The target is a hemerythrin-like domain-containing protein from Sphingobium, shown here as one chain, possibly a single domain of the full protein: MTDDIFRQHRVMIAAGEDLLATARRTPPARLEEIAQLRVRLAGLAMAHLKAEEETIVRPLMSSGRIDQIPGAAALIAECRAGHGAYSDHVRRWTLPAIDADRAGYAQALSQMLDQLRVMMEREERLLYWPALRLLGATPRETQAG

The starting binder is an antibody Fv, a VH and a VL, with residues numbered straight along each chain: VH: QVQLVQSGAEVKKPGSSVKVSCKASGGTSNYPSISWVRQAPGQGLEWMGSIISYIDSTNYAQKFQGRVTITADESTSTAYMELSSLRSEDTAVYYCARLRLLLMDHWGQGTLVTVSS VL: DIQMTQSPSSVSASVGDRVTITCRASQGLISELNWYQQKPGKAPKLLIYADDILKSGVPSRFSGSGSGTDFTLTISSLQPEDFATYYCQQQGEHYTFGQGTKVEIK

A model of the two together, with the target as the first chain:
Amino acid sequence: MTDDIFRQHRVMIAAGEDLLATARRTPPARLEEIAQLRVRLAGLAMAHLKAEEETIVRPLMSSGRIDQIPGAAALIAECRAGHGAYSDHVRRWTLPAIDADRAGYAQALSQMLDQLRVMMEREERLLYWPALRLLGATPRETQAG
Amino acid sequence: QVQLVQSGAEVKKPGSSVKVSCKASGGTSNYPSISWVRQAPGQGLEWMGSIISYIDSTNYAQKFQGRVTITADESTSTAYMELSSLRSEDTAVYYCARLRLLLMDHWGQGTLVTVSS
Amino acid sequence: DIQMTQSPSSVSASVGDRVTITCRASQGLISELNWYQQKPGKAPKLLIYADDILKSGVPSRFSGSGSGTDFTLTISSLQPEDFATYYCQQQGEHYTFGQGTKVEIK
């Protein structure tokens, strides 16, 4: 569902934390369990990118108001670069690679989640709230007519 | 793993100011992003404001706008909250809390500030 | 700023009881609703964030529900260690807490 881009950030991080806890489990979790959680996180990330595009980026671009938010274009470019880094992380850590080095995977995943949290905080403070105010919309608020 | 240690209790006179410190230590904390919340005796929690230091972004509750200043020193991992023009109603325990994904997930021990003549 | 109203202000219950605390926002939330537990003389502790996500290490007897303006914290089977005051908190650009609900164990 795409009705709350802020909540989607928390749901994604929670899913990432579940994956990290599972990767660190003693005795070691089954690889199938790790794979299922990786698929879940990927699905949440794809849905969020779509919701962000539909709720924030496209409306700012089509209204011609993107330049009224300082640094918005640069931040959007940073978000796209972050998606590339996430994809590189997933490609590097195949299931055989994870099985061969679970501690290394957990460390890499932990670092990626920290970077994702920082980016999410920047998005919310520097893009989402300014954009929603400028566009006169809120994801969960009922507007009077 | 992360610890937030606040400065000690203070007794202040009406009209003066107080500055409470909050030092983060331990763990692998990424940024000194901090909220300040107070609690008067027998009362509920009241958010005062927060700082996201790495983007120099501060937000203050309307009630405290103009009286509160929140700052951070990243080199010492310390945040500060200064409240001016103190009144007896400002007597409270003042908490700092770490923001992680803007959640107040770890809290300091609290600092009692007593305002009395 | 968005106002948060909790009810009841206090409840007295027995071990094993189901306890329900409600929280109402003055307008629809565009971000998440969090719940905190505070024991006497202690700093608050985050229990639930994003309306219904349990923080790691929080017992499964705690649950959150609701959306829009109406939110609920439920303790399915009250334990002696659950004696505390509970606060809801909205997490928008500005944060606001409900006034608190004190849970007393008979």
């Amino acid at each position: 569902m795409t009705d709350d881009i802020f909540r989607q950030h928390r749901v994604m991080i929670a899913a990432g934390e579940d994956l990290l806890a599972t990767a660190r489990r003693t005795p070691p979790a089954r690889l199938e369990e790790i794979a299922q959680l990786r698929v879940r996180l990927a699905g949440l990330a794809m849905a969020h990118l779509k919701a962000e595009e539909e709720t924030i980026v496209r409306p700012l671009m089509s209204s011609g108001r993107i330049d009224q938010i300082p640094g918005a274009a640069a931040l959007i470019a940073e978000c796209r670069a972050g998606h590339g880094a996430y994809s590189d992380h997933v490609r590097r850590w195949t299931l055989p690679a994870i099985d061969a080095d679970r501690a290394g995977y957990a460390q890499a995943l932990s670092q990626m989640l920290d970077q994702l949290r920082v980016m999410m905080e920047r998005e919310e403070r520097l893009l989402y709230w300014p954009a929603l105010r400028l566009l006169g919309a809120t994801p969960r608020e009922t507007q009077a007519g | 793993q992360v610890q937030l240690v606040q400065s000690g209790a203070e007794v202040k006179k009406p009209g003066s100011s107080v500055k409470v410190s909050c030092k983060a230590s331990g763990g692998t904390s990424n940024y000194p992003s901090i909220s300040w919340v107070r609690q008067a005796p027998g009362q509920g929690l009241e958010w005062m404001g927060s700082i996201i230091s790495y983007i120099d972004s501060t937000n203050y509750a309307q009630k405290f706008q103009g009286r509160v200043t929140i700052t951070a020193d990243e080199s010492t991992s310390t945040a500060y909250m200064e409240l001016s023009s103190l009144r007896s109603e400002d007597t409270a325990v003042y908490y700092c809390a770490r923001l992680r994904l803007l959640l107040m997930d770890h809290w300091g021990q609290g600092t009692l500030v007593t305002v009395s003549s | 700023d968005i106002q948060m109203t909790q009810s009841p202000s206090s409840v007295s219950a027995s071990v094993g009881d189901r306890v329900t605390i409600t929280c109402r926002a003055s307008q629809g939330l565009i971000s998440e609703l969090n719940w905190y537990q505070q024991k006497p003389g202690k700093a608050p502790k985050l229990l639930i964030y994003a309306d219904d996500i349990l923080k790691s290490g929080v017992p499964s007897r705690f649950s959150g529900s609701g959306s829009g303006t109406d939110f609920t914290l439920t303790i399915s089977s009250l334990q002696p260690e659950d004696f505390a005051t509970y606060y809801c908190q909205q997490q928008g650009e500005h944060y606001t807490f409900g006034q608190g609900t004190k849970v007393e164990i008979k």

Every structure and every binding effect described here is computed; none has been measured.

Up, down or flat: how does VH p.Ile55Leu, a replacement in CDR-H2, affect predicted binding?

Prediction: Down, by a wide margin. In the starting design, VH Ile55 packs against the target's Arg125 and Leu126. Leu55 keeps Arg125 but loses Leu126. The two side chains are equally large and equally greasy, so the likely inference is that shape matters here. One lost contact is still thin evidence for so large a drop. The starting design remains the best design so far.

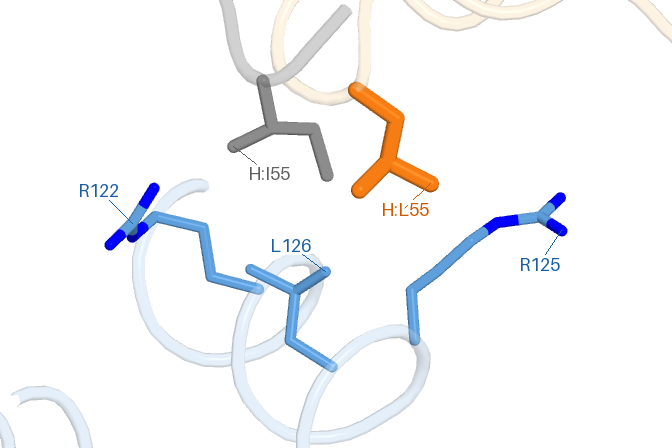
VH p.Ile55Leu, old side chain in gray and new one in orange, with target residues Arg122, Arg125 and Leu126 in blue. Only one of the repeated predictions is pictured each time, with dashes for its possible hydrogen bonds; the text goes by what most predictions agree on, which may be fewer bonds.

Does VL p.Glu32Ser + p.Glu93Val, one replacement in CDR-L1 and one in CDR-L3, make this a weaker binder of the target?

Prediction: Yes, much weaker. VL Glu32 packs on the target's Arg10 and forms a salt bridge with it, while VL Glu93 packs on Trp129 and forms a salt bridge with Arg133. Serine and valine carry no charge, so both salt bridges become impossible. The model gives no dependable placement for this candidate, so its new contacts can't be read. Losing two negative charges that face arginines is a plausible cause, but the pair doesn't show which loss matters more. The best design so far is unchanged.

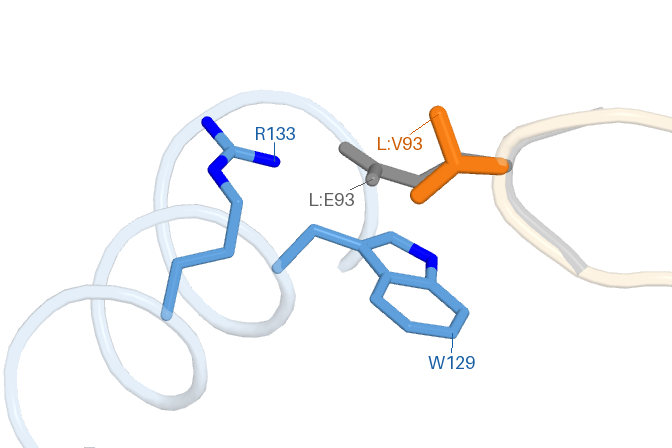
VL p.Glu93Val, laid onto the earlier design's pose, with target residues Trp129 and Arg133.

Before VL p.Gly28Tyr + p.Gln91Asn goes on the order sheet, with changes in CDR-L1 and CDR-L3: does it hurt predicted binding?

Prediction: Yes, binding suffers badly. VL Gly28 only grazes the target's Arg140, and VL Gln91 only grazes Arg10. Tyr28 gains packing on Pro139 and a backbone hydrogen bond to Arg140; Asn91 holds nothing steadily. The binder also shifts on the target. VH Leu101 now packs on Glu121, VL Ile53 packs on Arg10, and the backbone of VL Gly92 bonds to Arg140. In exchange, VH Ile52 leaves Arg125, VH Tyr54 loses its hydrogen bond to Glu121, and VH Ile55 leaves Leu126. A fair inference is that the bulky tyrosine helps move the binder, at the expense of the VH contacts. The best design so far stays in place.

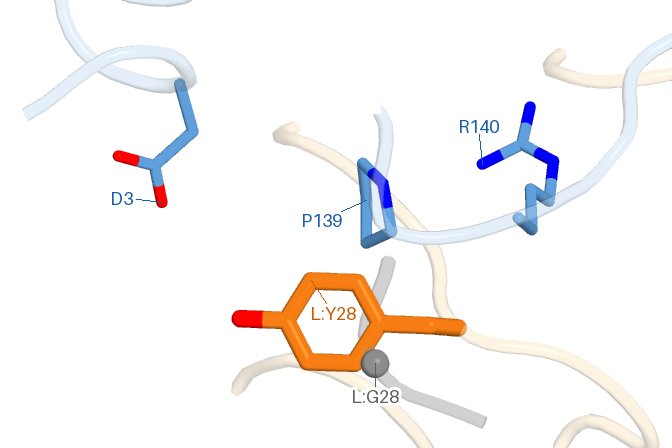
VL p.Gly28Tyr with target residues Asp3, Pro139 and Arg140.

If VH p.Asn59Glu were made, late in CDR-H2, would the candidate lose grip on the target?

Prediction: Yes, its grip would loosen. VH Asn59 makes only slight contact with the target's Arg125, and Glu59 turns that into a salt bridge, as opposite charges should. Three other contacts also appear: VH Leu101 on Glu121, VL Ile53 on Arg10, and a backbone hydrogen bond from VL Gly92 to Arg140. But VH Ser57 loses its hydrogen bond to Arg125, VH Arg100 loses its salt bridge with Glu17, and VH Leu101 no longer packs on Ile13. The inference is that one new charge pair doesn't repay these losses. The replacement is not carried forward.

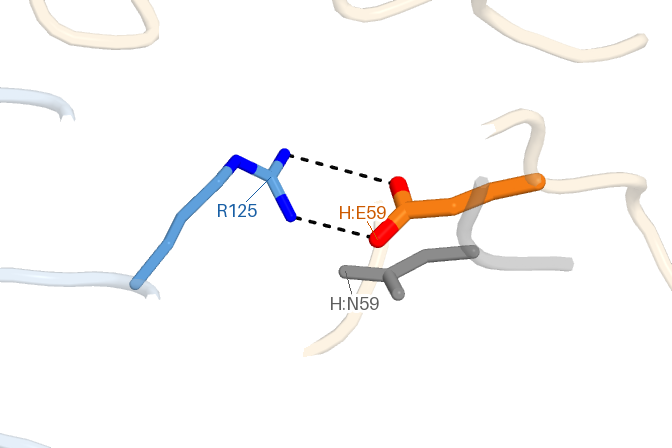
VH p.Asn59Glu with target residue Arg125.

The next binder must be at least as good as the best design so far. Does VL p.Ser31Arg, in CDR-L1, clear that bar?

Prediction: No, it falls far short. VL Ser31 lies close to the target's Asp4, Trp129 and Arg140 but touches them only lightly. For Arg31 the model finds no placement it can stand behind, so there are no new contacts to compare. Arginine is much larger than serine, and the inference is that this spot has little room for it. The best design so far holds.

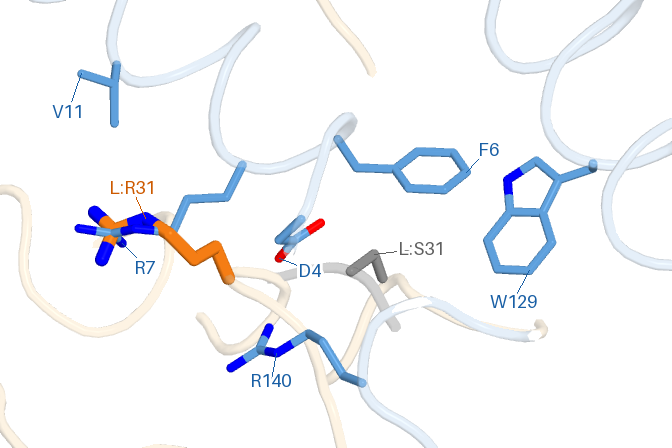
VL p.Ser31Arg, laid onto the earlier design's pose, with target residues Asp4, Phe6, Arg7, Val11, Trp129 and Arg140.

Relative to the best design so far, is VH p.Ile52Thr + VL p.Gln27Thr, in CDR-H2 and CDR-L1, a tighter or a looser binder?

Prediction: Looser. VH Ile52 packs on the target's Arg125, and Thr52 has no lasting contact at all. On the other chain, VL Gln27 merely brushes Glu141, while Thr27 packs on Arg140. The binder shifts, bringing VH Thr28 into a hydrogen bond with Asp114, the backbone of VH Tyr54 into one with Arg122, and VH Leu101 against His9. The hydrogen bond from VH Ser57 to Arg125 and the packing of VL Glu93 on Trp129 disappear. Threonine is smaller and more polar than isoleucine, which may explain the lost packing at position 52, though the two replacements can't be judged separately. Neither is kept.

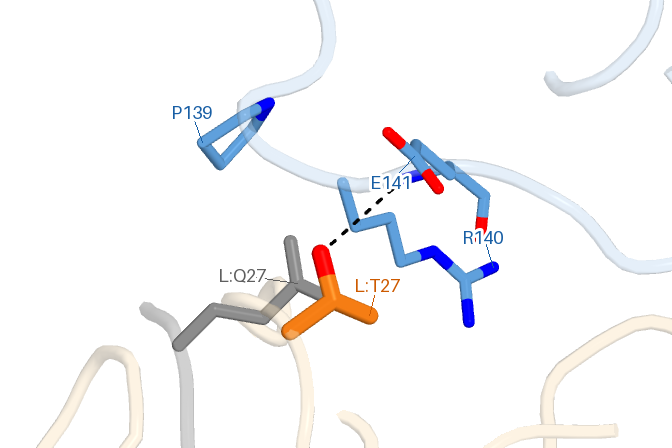
VL p.Gln27Thr with target residues Pro139, Arg140 and Glu141.

Up, down or flat: what does VL p.Ser31Asn, at the CDR-L1 position where arginine has been tried, do to predicted binding?

Prediction: Down, again by a wide margin. The serine it replaces has only light contact with the target's Asp4, Trp129 and Arg140. As with arginine, the model offers no reliable placement, so the contacts can't explain the drop. Asparagine is uncharged, so charge alone doesn't account for both results. Both side chains are larger than serine, which keeps size as the simpler inference. The best design so far is still the starting one.

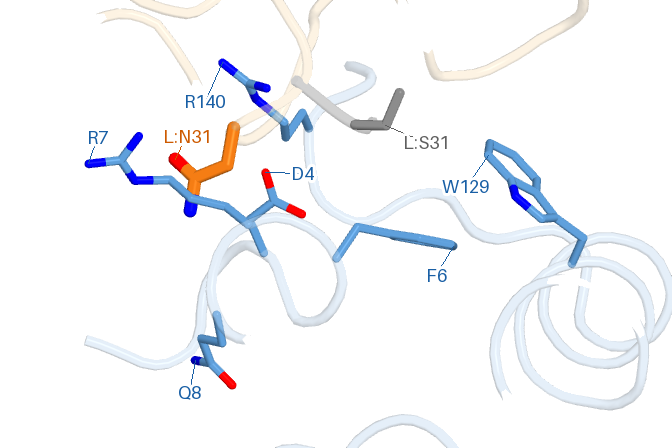
VL p.Ser31Asn, laid onto the earlier design's pose, with target residues Asp4, Phe6, Arg7, Gln8, Trp129 and Arg140.

Does VL p.Ser31Gly, at that same CDR-L1 position, make this a weaker binder of the target?

Prediction: No, a stronger one. The light serine contacts give way to a backbone hydrogen bond from Gly31 to the target's Arg140. VL Leu29 adds a backbone-to-backbone hydrogen bond with Arg140, VL Ile53 packs on Arg10, and the side chain of VL Ser67 bonds to the backbone of Gln143. Glycine has no side chain, so the inference is that trimming this position lets the loop settle closer to the target. That fits the poor showing of the two larger residues. The candidate becomes the best design so far, and Gly31 is carried forward.

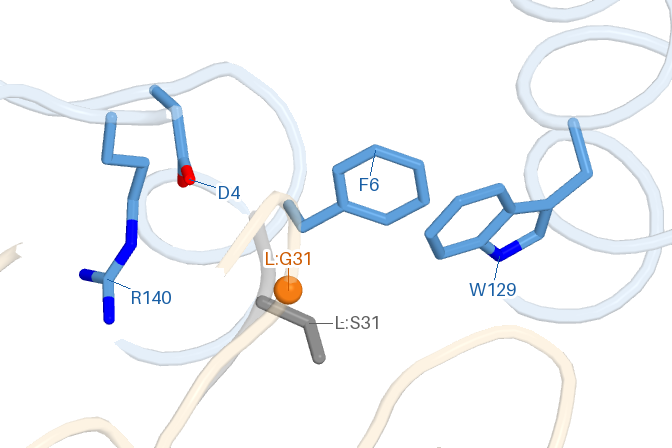
VL p.Ser31Gly with target residues Asp4, Phe6, Trp129 and Arg140.

Before VH p.Ile52Val + VL p.Gly92Arg goes on the order sheet, with changes in CDR-H2 and CDR-L3: does it hurt predicted binding?

Prediction: Yes, binding suffers badly. VH Ile52 packs on the target's Arg125, and VL Gly92 lightly touches Trp129. The model has no trustworthy placement for the pair, so the effect on either contact is unknown. Valine is only slightly smaller than isoleucine, whereas arginine is far larger than glycine and charged. The arginine is therefore the likelier problem, but that is an inference the paired result can't confirm. The best design so far remains the one with Gly31.

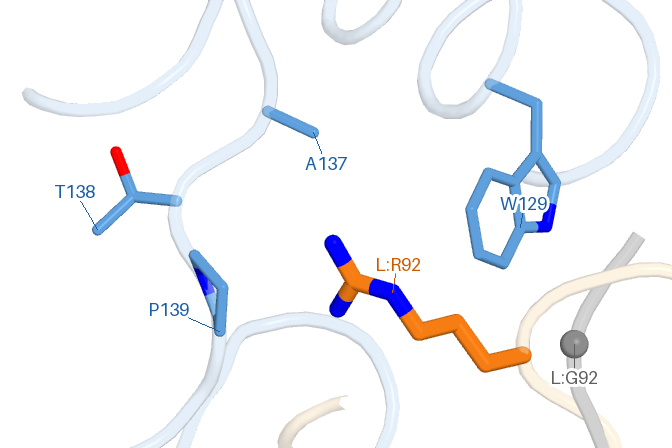
VL p.Gly92Arg, laid onto the earlier design's pose, with target residues Trp129, Ala137, Thr138 and Pro139.

If VL p.Tyr49Lys were made, in the framework just before CDR-L2, would the candidate lose grip on the target?

Prediction: Yes, its grip would loosen greatly. VL Tyr49 packs on the target's Arg10. Lys49 abandons that contact and only skims Glu121, in a pose that differs from the earlier one. Lysine and arginine are both positively charged, so the inference is that lysine is poorly suited to a place beside Arg10, where an uncharged aromatic ring can pack. The tyrosine stays.

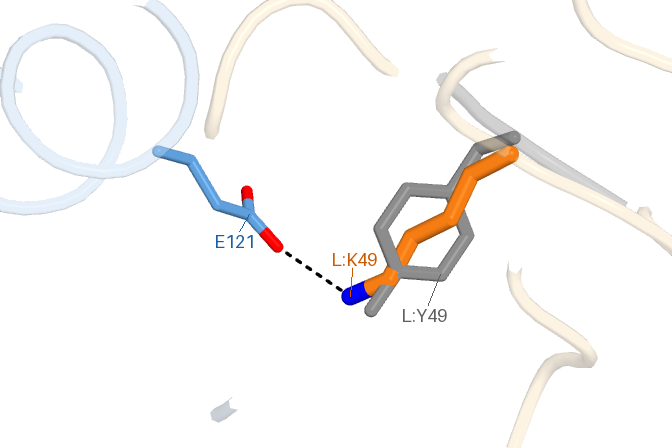
VL p.Tyr49Lys, with the old binder laid onto the new pose, and target residue Glu121.

The next binder must be at least as good as the best design so far. Does VH p.Ile55Leu, now made alongside VL Gly31, clear that bar?

Prediction: Yes, it matches it. In this background Leu55 keeps the isoleucine's packing on the target's Arg125 and Leu126 and adds Arg122. Elsewhere, VL Ser67 loses its hydrogen bond to the backbone of Gln143. The same replacement cost a great deal in the starting design, where the contact with Leu126 was lost. The inference is that leucine is tolerable when that contact survives. As there is no predicted gain, isoleucine remains in the best design so far.

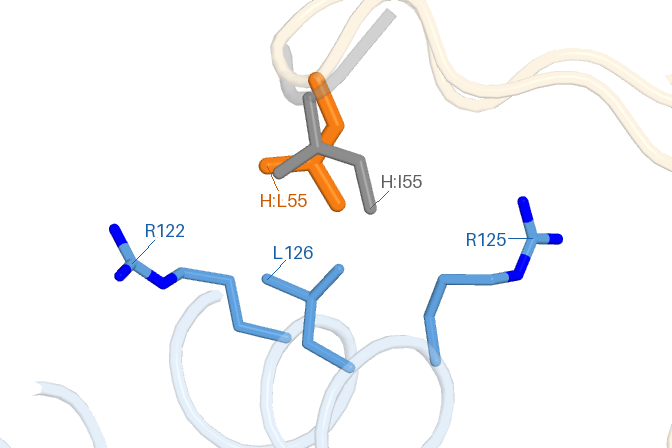
VH p.Ile55Leu in the later background, with target residues Arg122, Arg125 and Leu126.

Relative to the best design so far, is VH p.Tyr54Met + p.Thr58Asn, both in CDR-H2, a tighter or a looser binder?

Prediction: Looser. VH Tyr54 packs on the target's Val118 and Arg122 and forms a hydrogen bond with Glu121. Met54 keeps only a faint touch on Val118. At position 58, threonine and asparagine alike just brush Arg125. Methionine has neither an aromatic ring nor a hydroxyl, so the lost tyrosine contacts are the likelier cause, though the pairing leaves some doubt. Both original residues stay.

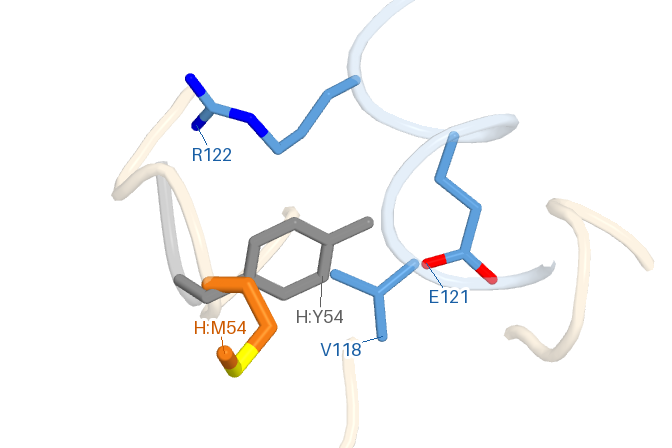
VH p.Tyr54Met with target residues Val118, Glu121 and Arg122.

Up, down or flat: how does VH p.Tyr54Phe, a single replacement at that CDR-H2 tyrosine, affect predicted binding?

Prediction: Down, by a wide margin. Phe54 still packs on the target's Arg122, and on Glu121 too, but the hydrogen bond to Glu121 is gone, as is the packing on Val118. Other contacts go with them: VH Ile52 on Arg125, the hydrogen bond from VH Ser57 to Arg125, and the salt bridge from VL Glu32 to Arg10. Phenylalanine is essentially tyrosine without the hydroxyl, so the inference is that the ring alone isn't enough beside Glu121. Tyr54 is retained.

Does VH p.Leu103Ile + VL p.Glu32Thr, in CDR-H3 and CDR-L1, make this a weaker binder of the target?

Prediction: No, a stronger one. VH Leu103 has no steady contact, while Ile103 packs on the target's Arg10. VL Glu32 packs on Phe6, Arg7 and Arg10, bonds to the backbone of Arg7 and forms a salt bridge with Arg10, but it also sits near the like-charged Asp4. Thr32 keeps only the packing on Phe6 and Arg7. VH Ser50 gains a hydrogen bond to Arg125, while VL Leu29, Gly31 and Asp51 all lose their bonds to Arg140. On paper more is lost than gained, so the contacts don't fully explain the improvement. Relief from the repulsion at Asp4 is one possible inference, and the credit can't be divided between the replacements. Both are carried forward, joining Gly31 in the best design so far.

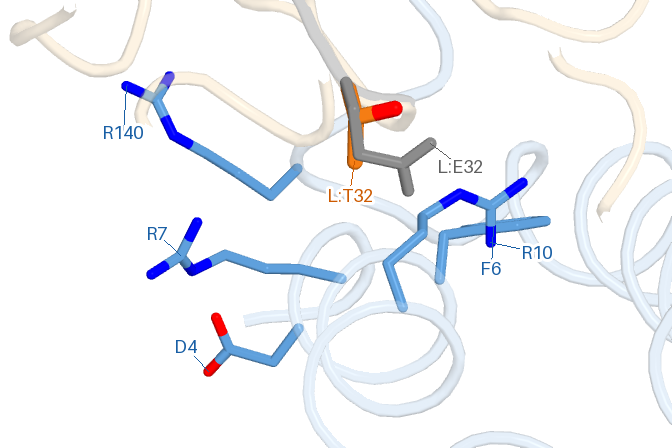
VL p.Glu32Thr with target residues Asp4, Phe6, Arg7, Arg10 and Arg140.

Before VH p.Ile52Val + p.Ser57Arg goes on the order sheet, with both changes in CDR-H2: does it hurt predicted binding?

Prediction: Yes, binding suffers badly. VH Ile52 packs on the target's Arg125. VH Ser57 packs there too and holds it with hydrogen bonds from both its side chain and its backbone. Val52 and Arg57 barely reach Arg125, though Arg57 also grazes Leu126. VH Leu102 newly packs on Arg125, but VH Ser50 loses its hydrogen bond there and VL Thr32 loses Arg7. The inference is that a positive arginine is a poor partner for the target's own arginine; how much the valine adds is unclear. The best design so far is unchanged.

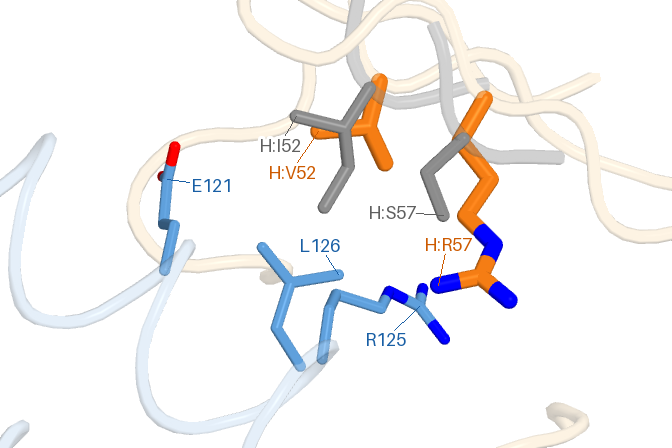
VH p.Ile52Val + p.Ser57Arg with target residues Glu121, Arg125 and Leu126.

If VH p.Ile103Tyr + VL p.Asp51His were made, in CDR-H3 and CDR-L2, would the candidate lose grip on the target?

Prediction: Yes, its grip would loosen. VH Ile103 packs on the target's Arg10, and Tyr103 finds no steady partner. VL position 51 has only a glancing contact with Arg7, whether aspartate or histidine. VH Tyr54 gains packing on Glu121, but VH Ser50 and Ser57 lose their hydrogen bonds to Arg125. The larger tyrosine may fit poorly where isoleucine packs, an inference that the second replacement keeps uncertain. Neither change is kept.

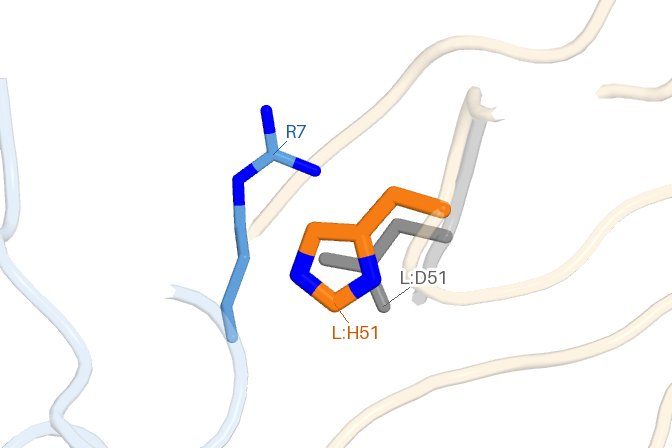
VL p.Asp51His with target residue Arg7.

The next binder must be at least as good as the best design so far. Does VL p.Leu29Tyr + p.Ile30Pro, side by side in CDR-L1, clear that bar?

Prediction: Yes, it matches it. VL Leu29 lightly touches the target's Asp3, while Tyr29 lightly touches Thr138, Pro139 and Arg140. VL Ile30 packs on Trp129 and shares a backbone-to-backbone hydrogen bond with Asp3. Pro30 gives up that bond but packs on Phe6, Trp129, Leu132 and Ala137, and the backbone of Gly31 now bonds to Asp4. The inference is that greasy packing roughly offsets the lost hydrogen bond. With no predicted gain, the original pair stays.

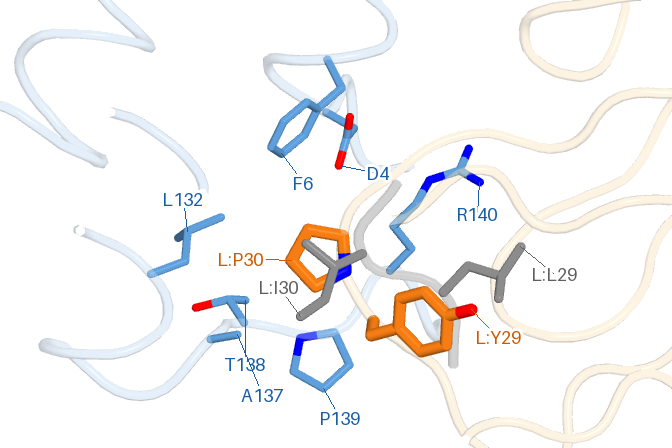
VL p.Leu29Tyr + p.Ile30Pro with target residues Asp4, Phe6, Leu132, Ala137, Thr138, Pro139 and Arg140.

The overall best is therefore the starting design with VL p.Ser31Gly, VL p.Glu32Thr and VH p.Leu103Ile, and it is predicted to bind far better than the start: VH: QVQLVQSGAEVKKPGSSVKVSCKASGGTSNYPSISWVRQAPGQGLEWMGSIISYIDSTNYAQKFQGRVTITADESTSTAYMELSSLRSEDTAVYYCARLRLLIMDHWGQGTLVTVSS VL: DIQMTQSPSSVSASVGDRVTITCRASQGLIGTLNWYQQKPGKAPKLLIYADDILKSGVPSRFSGSGSGTDFTLTISSLQPEDFATYYCQQQGEHYTFGQGTKVEIK

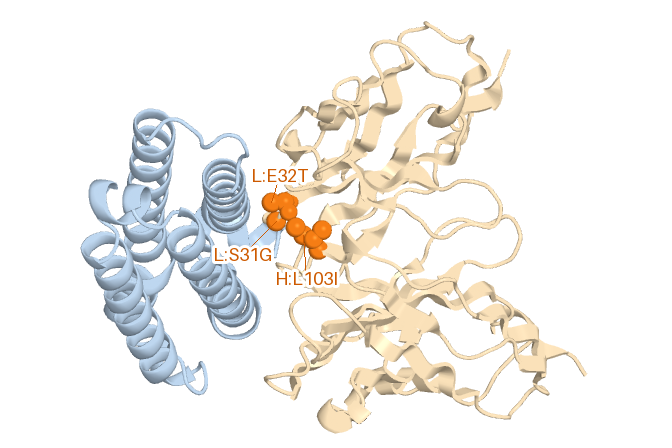
The whole final complex, with the target in pale blue, the binder in pale orange, and the side chains that differ from the start as orange spheres.

What does this target want from a binder? The predictions favor a CDR-H2 built around the target's Arg125. Ser50 and Ser57 offer it small polar groups, and Ile52 offers greasy packing. Every candidate that changes Ile52 is predicted to do worse, though always with a second replacement present. Arginine at 57 looks unwise beside Arg125, with the same caveat. Position 55 wants a greasy side chain that also reaches Leu126. Position 54 wants tyrosine, with both its ring and its hydroxyl, beside Glu121 and Arg122.

In CDR-H3, Arg100 pairs with Glu17 and Leu101 packs among Arg10, Ile13, Arg117 and Met120, but neither has been varied. Isoleucine at 103 is favored over tyrosine, and perhaps over leucine, though only from paired changes.

On the VL, position 31 has the clearest preference: glycine over serine, with larger residues to be avoided. Threonine does well at 32 in company with VH Ile103. Tyr49 should stay aromatic rather than become lysine. Asp52 and Glu93 supply negative charge to Arg7 and Arg133; Asp52 is untested, and Glu93 has been removed only together with Glu32. The broad lesson is to meet this arginine-rich surface with small polar groups, well-placed negative charge and snug greasy or aromatic packing, and to be wary of adding positive charge or bulk. A new contact is worth having only if it leaves the others in place.